# Designing a minibinder against a TusD sulfurtransferase homolog

A phenylalanine ends the chain of the target, a sulfurtransferase TusD homolog from Alteromonadaceae, placing an aromatic ring where its last strand lies beside a helix. An 84-residue minibinder is modelled against this site. Nothing here has been made or measured; all structures and binding outcomes are computed predictions.

Target sequence: MARFSIIVTSASLDSQGCYSAYRFTQTAITNGHQISGVFFYQSGVNIANTFQTMLSDELALYPKWVDLANEHKIPLQVCVTAANRRGIISEQDAIQNDTPELFNLKPPFQSVGIGELVSMLNESDRSIQF

Starting binder: MTKEEAKEIILELKEIAKKSDIDKAMLEMYYLLSEKYGVKSVLAHESSDGKKIRLEFYLKDNLKIVAIIDKDGNLEAEVYGENN

Folding the sequences together gives this model.
């Protein structure tokens, strides 16, 4: 059995094809593998946006990731730089920006720096980027 | 590793693709390549309609296998490399 790091660089906002990262993660867990964490980068950070309106249950990646992470204690890490560039703001950053009500990134998703990706990769045997 | 050795790996990947649905096949391919050939990273790109997945497996000696798997268990793959 292996320990995987999952890197997600695309979101499902405008296509059906962004579901594979979630399905791979679920399949790996079902087959007895471990997940060090999921790191959301580039456009993938948009999955963590709490202001998104759900299109349908089949396309609702946000609650699927939340449920999977809570059930299996998987860290959901969001690149702070990629997120801020795309208007995805943690409560801590909103306070630091003197706009404390203007945040849309919440636990279990965590805003982190690139150093956390390096740590996640060092804890895992394998990585896969979507 | 040579391109010919990498092409023989493709035969093993085709057998996995025939046995499993696309999600499990991707996991089994990665597990096989990791255990036997030391592959530690994969790039995956799903088609916009969700029916195919393109996988890039990075091997040693600057070789990679690019595989496209569909839901019917069909696999098309090629070996790429700059310096053998």
């Amino acid at each position: 059995m292996a320990r995987f790091s999952i890197i997600v660089t695309s979101a499902s906002l405008d296509s059906q094809g962004c579901y594979s990262a979630y399905r791979f993660t679920q399949t790996a867990i079902t087959n007895g593998h471990q997940i060090s964490g999921v790191f959301f980068y580039q456009s993938g950070v948009n999955i963590a946006n709490t202001f998104q309106t759900m299109l349908s249950d089949e396309l609702a990646l946000y609650p699927k990731w939340v449920d999977l992470a809570n059930e299996h204690k998987i860290p959901l890490q969001v690149c702070v730089t990629a997120a801020n560039r795309r208007g995805i703001i943690s409560e801590q950053d909103a306070i630091q920006n003197d706009t404390p009500e203007l945040f849309n990134l919440k636990p279990p998703f965590q805003s982190v720096g690139i150093g956390e990706l390096v740590s996640m990769l060092n804890e895992s045997d394998r990585s896969i980027q979507f | 590793m040579t391109k010919e050795e990498a092409k023989e790996i493709i035969l093993e990947l085709k057998e996995i693709a025939k046995k499993s649905d696309i999600d499990k096949a991707m996991l089994e391919m990665y597990y096989l390549l990791s255990e036997k050939y030391g592959v530690k990273s994969v790039l995956a790109h799903e088609s916009s309609d969700g029916k195919k997945i393109r996988l890039e497996f990075y091997l040693k000696d600057n070789l990679k296998i690019v595989a496209i798997i569909d839901k019917d268990g069909n696999l098309e793959a090629e070996v790429y490399g700059e310096n053998n």

The binder's first strand pairs with the target's last, the backbones of K40, V42 and A44 hydrogen bonding to target S127 and Q129. On the binder's second helix, M26 rests against target F24 and the terminal F130, while L27 and Y30 meet target F4. Binder D23 and E35 flank this patch with salt bridges to target R23 and R126. Each candidate is built on and compared with the parent sequence, the best design so far.

## S41R/E46K/S48A

The S41R/E46K/S48A change seems to hurt predicted binding badly. In the parent sequence, strand residue S41 grazes target S127, E46 hydrogen bonds to target S20, and loop residue S48 pairs its backbone with target Q16. The candidate cannot be placed reliably on the target. Charge reversal at position 46 may disrupt the S20 bonds, but the mutations are not tested separately.

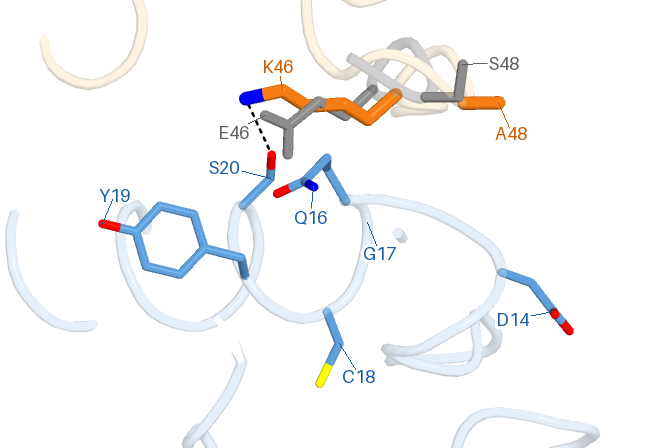
E46K and S48A near target Q16, G17 and S20, with old side chains gray, new ones orange and target residues blue. Here and below, any dashes link polar atoms that lie close in one sampled model; only those that persist from model to model count as bonds in the text.

## L27Y

Once L27Y is introduced, the design is predicted to become a weaker binder. The helix leucine nestles among target F4, F24, T27, A28, N31 and H33. Tyrosine keeps most of these neighbors and adds a hydrogen bond to H33, but loses F4. Its larger, flatter side chain probably fits this hollow less well.

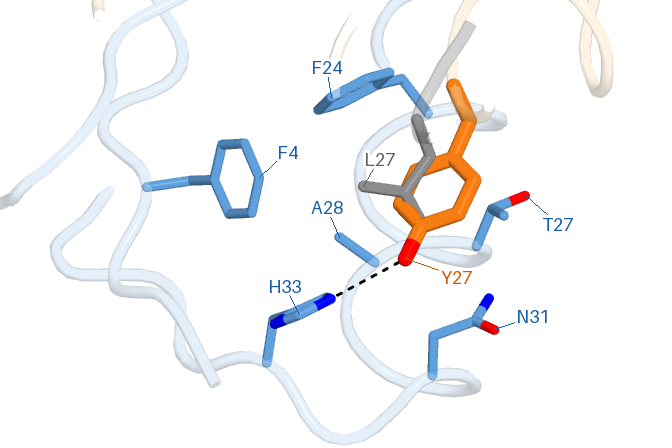
L27Y among target F4, F24, T27, A28, N31 and H33.

## V42I/L43S/A44I

The V42I/L43S/A44I variant's modelled grip on the target is looser than before. Along the binder's pairing strand, I42 loses valine's backbone bond to target S127 and its packing against I128. Binder S43 only brushes target Q129, where leucine packs, while I44 keeps alanine's contacts. Extra bulk at 42 and 44 may pry the strands apart.

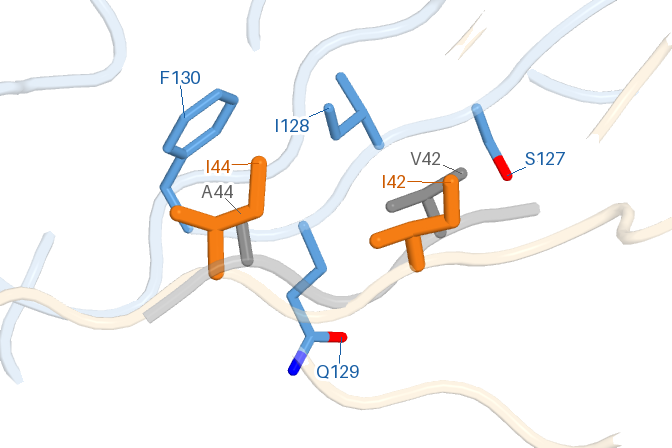
V42I and A44I beside target S127, I128, Q129 and F130.

## L27E/S34E/K40E

Bearing L27E/S34E/K40E, the binder is expected to bind far less strongly. No dependable arrangement emerges to compare with the parent sequence, where helix residue S34 hydrogen bonds to target R126 and K40 pairs with target S127. Burying a charge in place of binder L27 is a plausible cost, though its share is unknown.

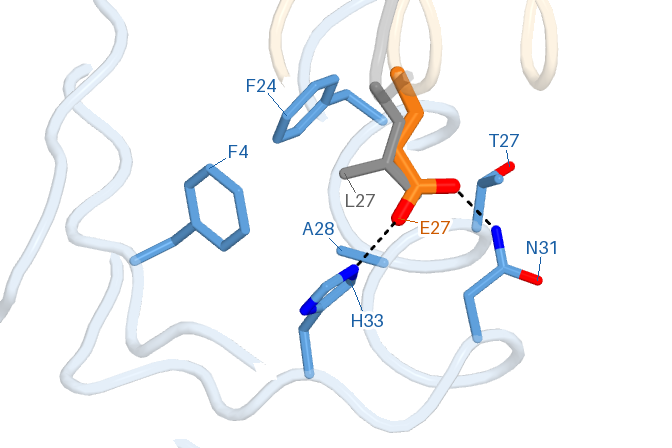
L27E with target F4, F24, T27 and H33.

## S34E/K40D/E46D

With S34E/K40D/E46D in place, predicted binding falls sharply. The original residues contact target R126, S127 and S20, respectively, but the candidate's position is too uncertain to describe new contacts. Aspartate at 46 may be too short to reach S20, and aspartate generally suits strands poorly.

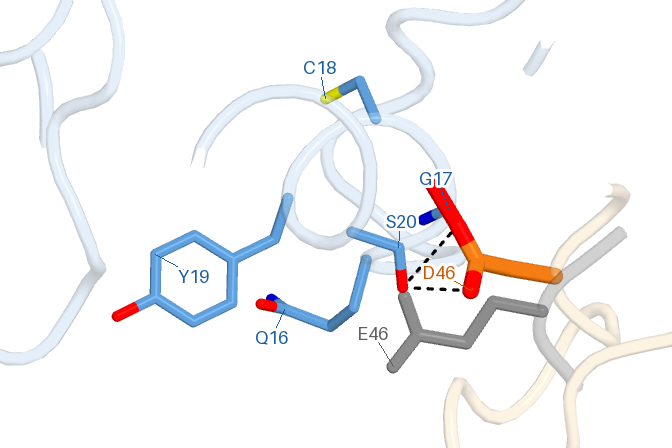
E46D near target G17, Y19 and S20.

## S48N

The S48N change seems to do nothing to predicted binding and is not kept. Serine and asparagine in this binder loop make the same hydrogen bond to target Q16. The bond joins two backbones, which probably explains why the swap is tolerated.

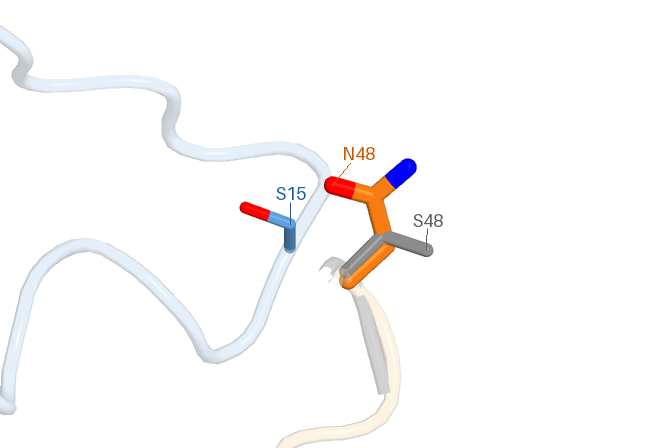
S48N beside target S15.

## D23E/S47H/S48A

Introducing D23E/S47H/S48A makes for a weaker binder in the model. On the helix, E23 preserves the salt bridge to target R23 and also reaches T27. In the loop, H47 gives up a faint contact with target G17, and A48 exchanges the bond to target Q16 for a glancing touch on S15. The visible losses lie in the loop, but no single mutation can be blamed.

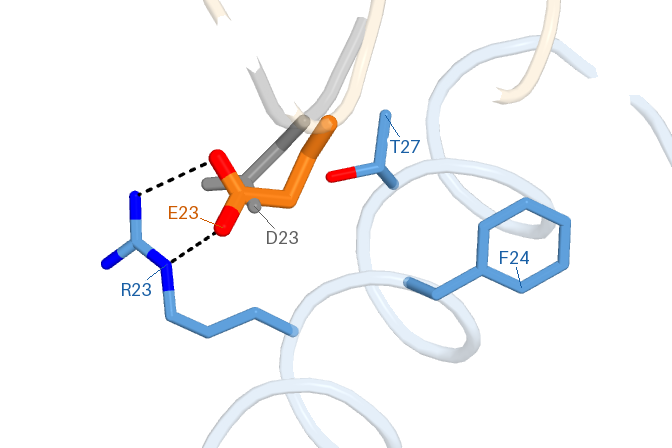
D23E with target R23, F24 and T27.

## D23L/K24E/V42E

The D23L/K24E/V42E variant's predicted grip is much looser, and its placement is unreliable. Leucine cannot make the salt bridge to target R23, and glutamate brings charge to where binder V42 lies against target I128. Either could be costly, whereas binder K24 only skims target T27 and N31.

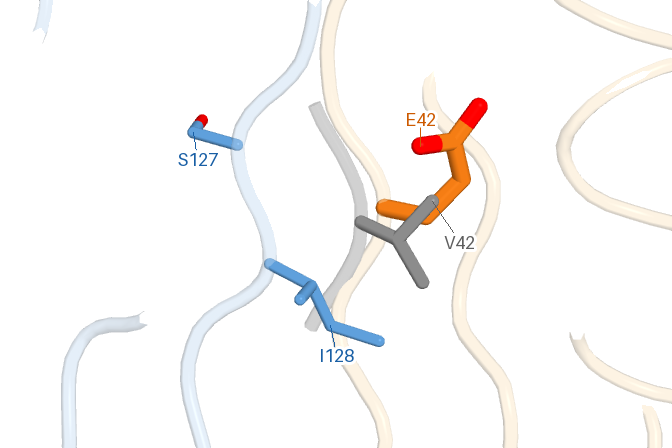
V42E, laid onto the parent sequence's pose, beside target S127 and I128.

## M26F/Y31F/L43A

Carrying M26F/Y31F/L43A, the binder is computed to bind less strongly. On the helix, F26 keeps methionine's partners, target F24 and F130. Binder F31 lacks the hydroxyl that bonds to target M1 and lies against A2, F4 and H33, while strand residue A43 scarcely reaches target Q129. Binder L27 loses target F4 and H33, suggesting that the altered helix face unsettles its packing.

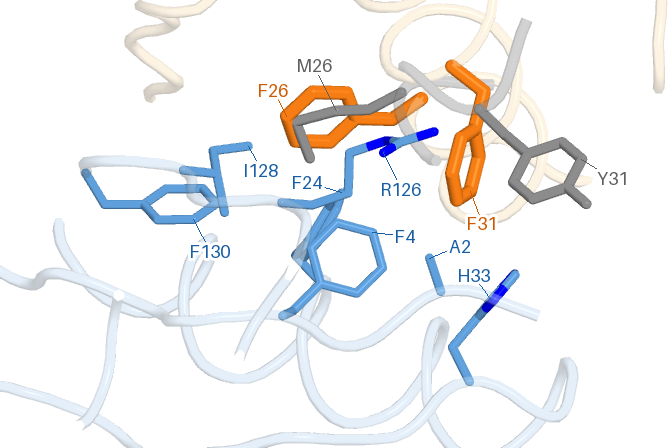
M26F and Y31F among target A2, F4, F24, H33 and F130.

## D23G/K24N/S41P

With D23G/K24N/S41P in place, modelled binding drops. Glycine removes the salt bridge to target R23, although binder N24 gains packing against target T27 and a hydrogen bond to N31. Binder P41 loses serine's light touch on target S127, and L27 loses target F4 and A28. Glycine in a helix and proline in a strand may also destabilize the binder.

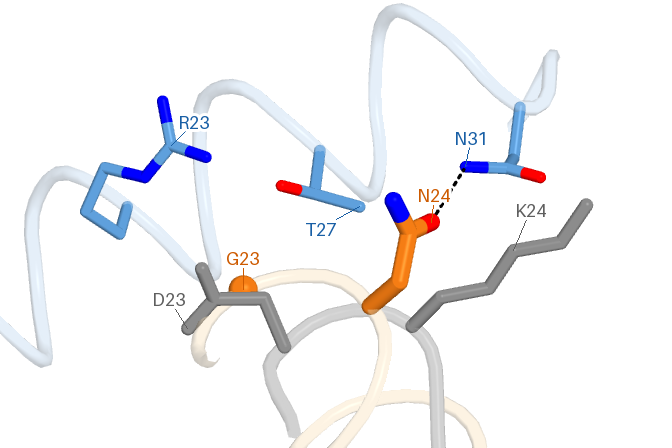
D23G and K24N near target R23, T27 and N31.

## V39A

The V39A change seems to help predicted binding, and this candidate becomes the parent sequence. Neither valine nor alanine, in the loop before the pairing strand, holds a lasting target contact. Elsewhere, binder D23 gains target T27, Y31 loses target M1 and H33, and S34 stops packing against target R126. These shifts do not explain the gain.

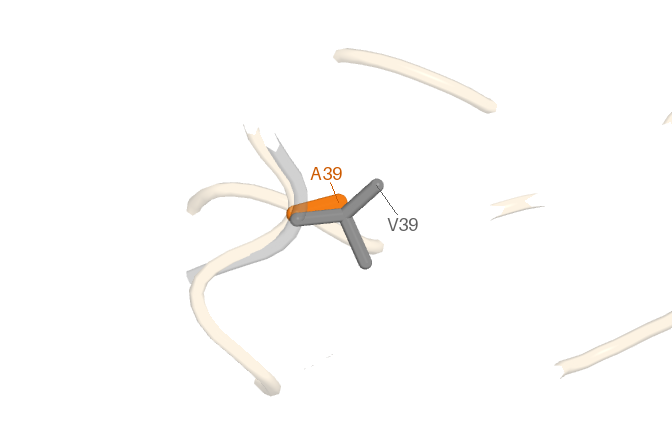
V39A, with no target residue close enough to be drawn.

## Y31H/L43S/S48E

Once Y31H/L43S/S48E is added, the design is predicted to bind more tightly, and all three mutations join the parent sequence. Helix position 31 just brushes target R126 before and after. Strand residue S43 retains little of leucine's contact with target Q129. Loop residue S48, by now only grazing target S15, gives way to a glutamate with no stable partner. The contacts neither explain the improvement nor single out a mutation.

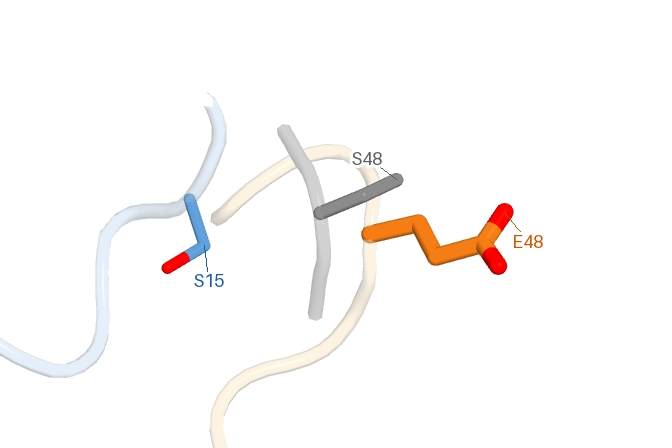
S48E near target S15.

## K40A

The K40A variant's computed grip is no tighter or looser than before, so lysine stays. Alanine preserves this strand position's backbone bond to target S127, suggesting that the lysine side chain adds little.

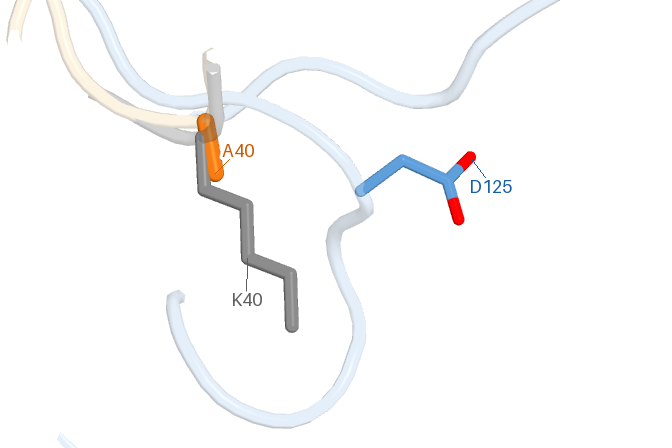
K40A beside target D125.

## K24E

Bearing K24E, the binder is expected to bind with about the same strength, and the mutation is set aside. Where lysine skims target T27 and N31 from the helix, glutamate packs against the first and hydrogen bonds to the second. A bond at this rim may do little more than replace one with water.

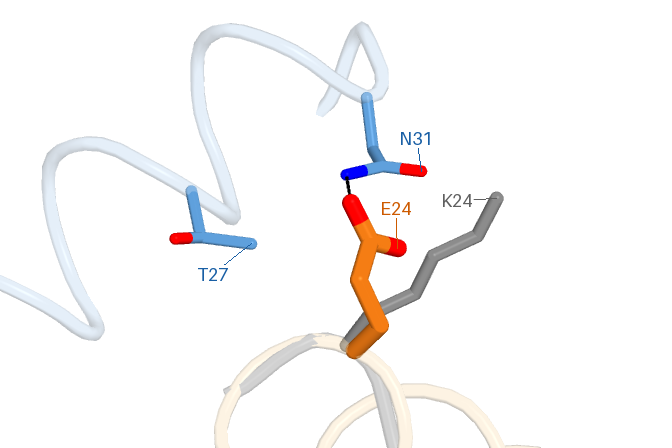
K24E with target T27 and N31.

## I68T

With I68T in place, predicted binding stays level, and the parent sequence is unchanged. Neither residue at this position in the binder's third strand engages the target steadily, which probably accounts for the indifference.

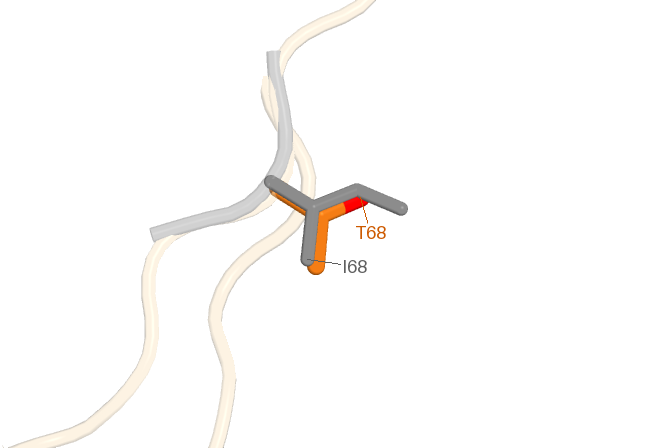
I68T, with no target residue near enough to show.

## K24V

The K24V change seems to leave predicted binding where it is and is not adopted. Valine, like lysine, makes only passing contact with target T27 and N31. Positive, negative and nonpolar side chains thus fare alike at this helix position.

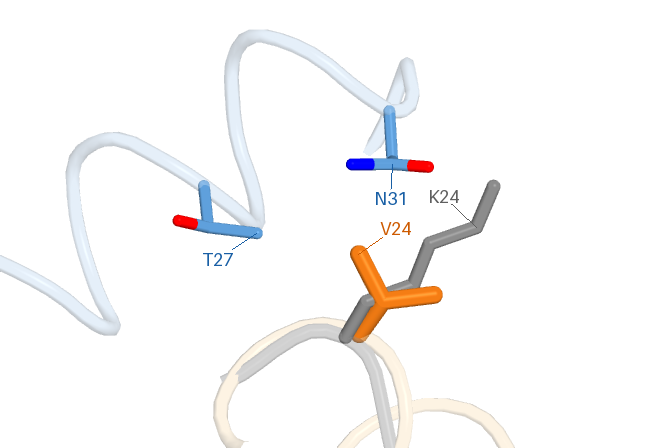
K24V beside target T27 and N31.

## Y31H/V39A/L43S/S48E together

The best design combines V39A with Y31H/L43S/S48E. It is predicted to bind far better than the starting binder, with a confidently modelled interface.

Final binder: MTKEEAKEIILELKEIAKKSDIDKAMLEMYHLLSEKYGAKSVSAHESEDGKKIRLEFYLKDNLKIVAIIDKDGNLEAEVYGENN

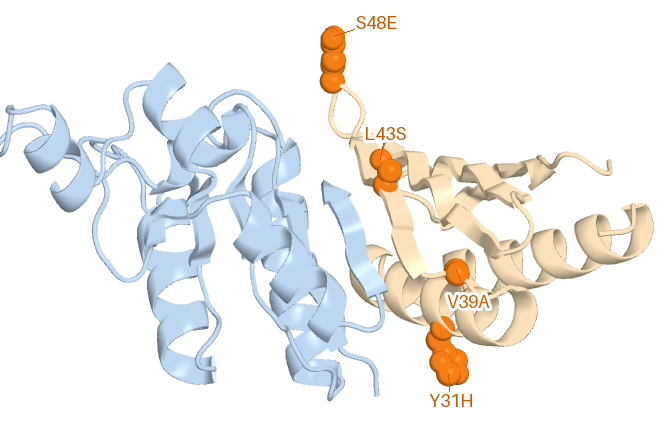
The final complex, with the target pale blue, the binder pale orange and the Y31H/V39A/L43S/S48E side chains as orange spheres.

## What the target wants from a binder

The predictions favor a strand whose backbone at positions 40, 42 and 44 pairs with target S127 and Q129. Compact, nonpolar V42 and A44 suit target I128, and E46 supplies a hydrogen bond to target S20. On the helix, they favor flexible M26 against target F24 and F130, aliphatic L27 reaching target F4, and Y30 packing against F4 while bonding to the S127 backbone. Acidic D23 and small, polar S34 serve target R23 and R126.

The favored mutations lie outside this core: alanine at 39 and, as a group, polar residues at 31, 43 and 48. Position 24 tolerates varied chemistry.

The predictions argue against tyrosine at 27, and every candidate seen to lose the contact between that position and target F4 fares worse. On evidence from combined mutations only, they also discourage charge at 27 or 42, extra bulk at 42 and 44, glutamate at 34, removing the acid at 23, and replacing E46.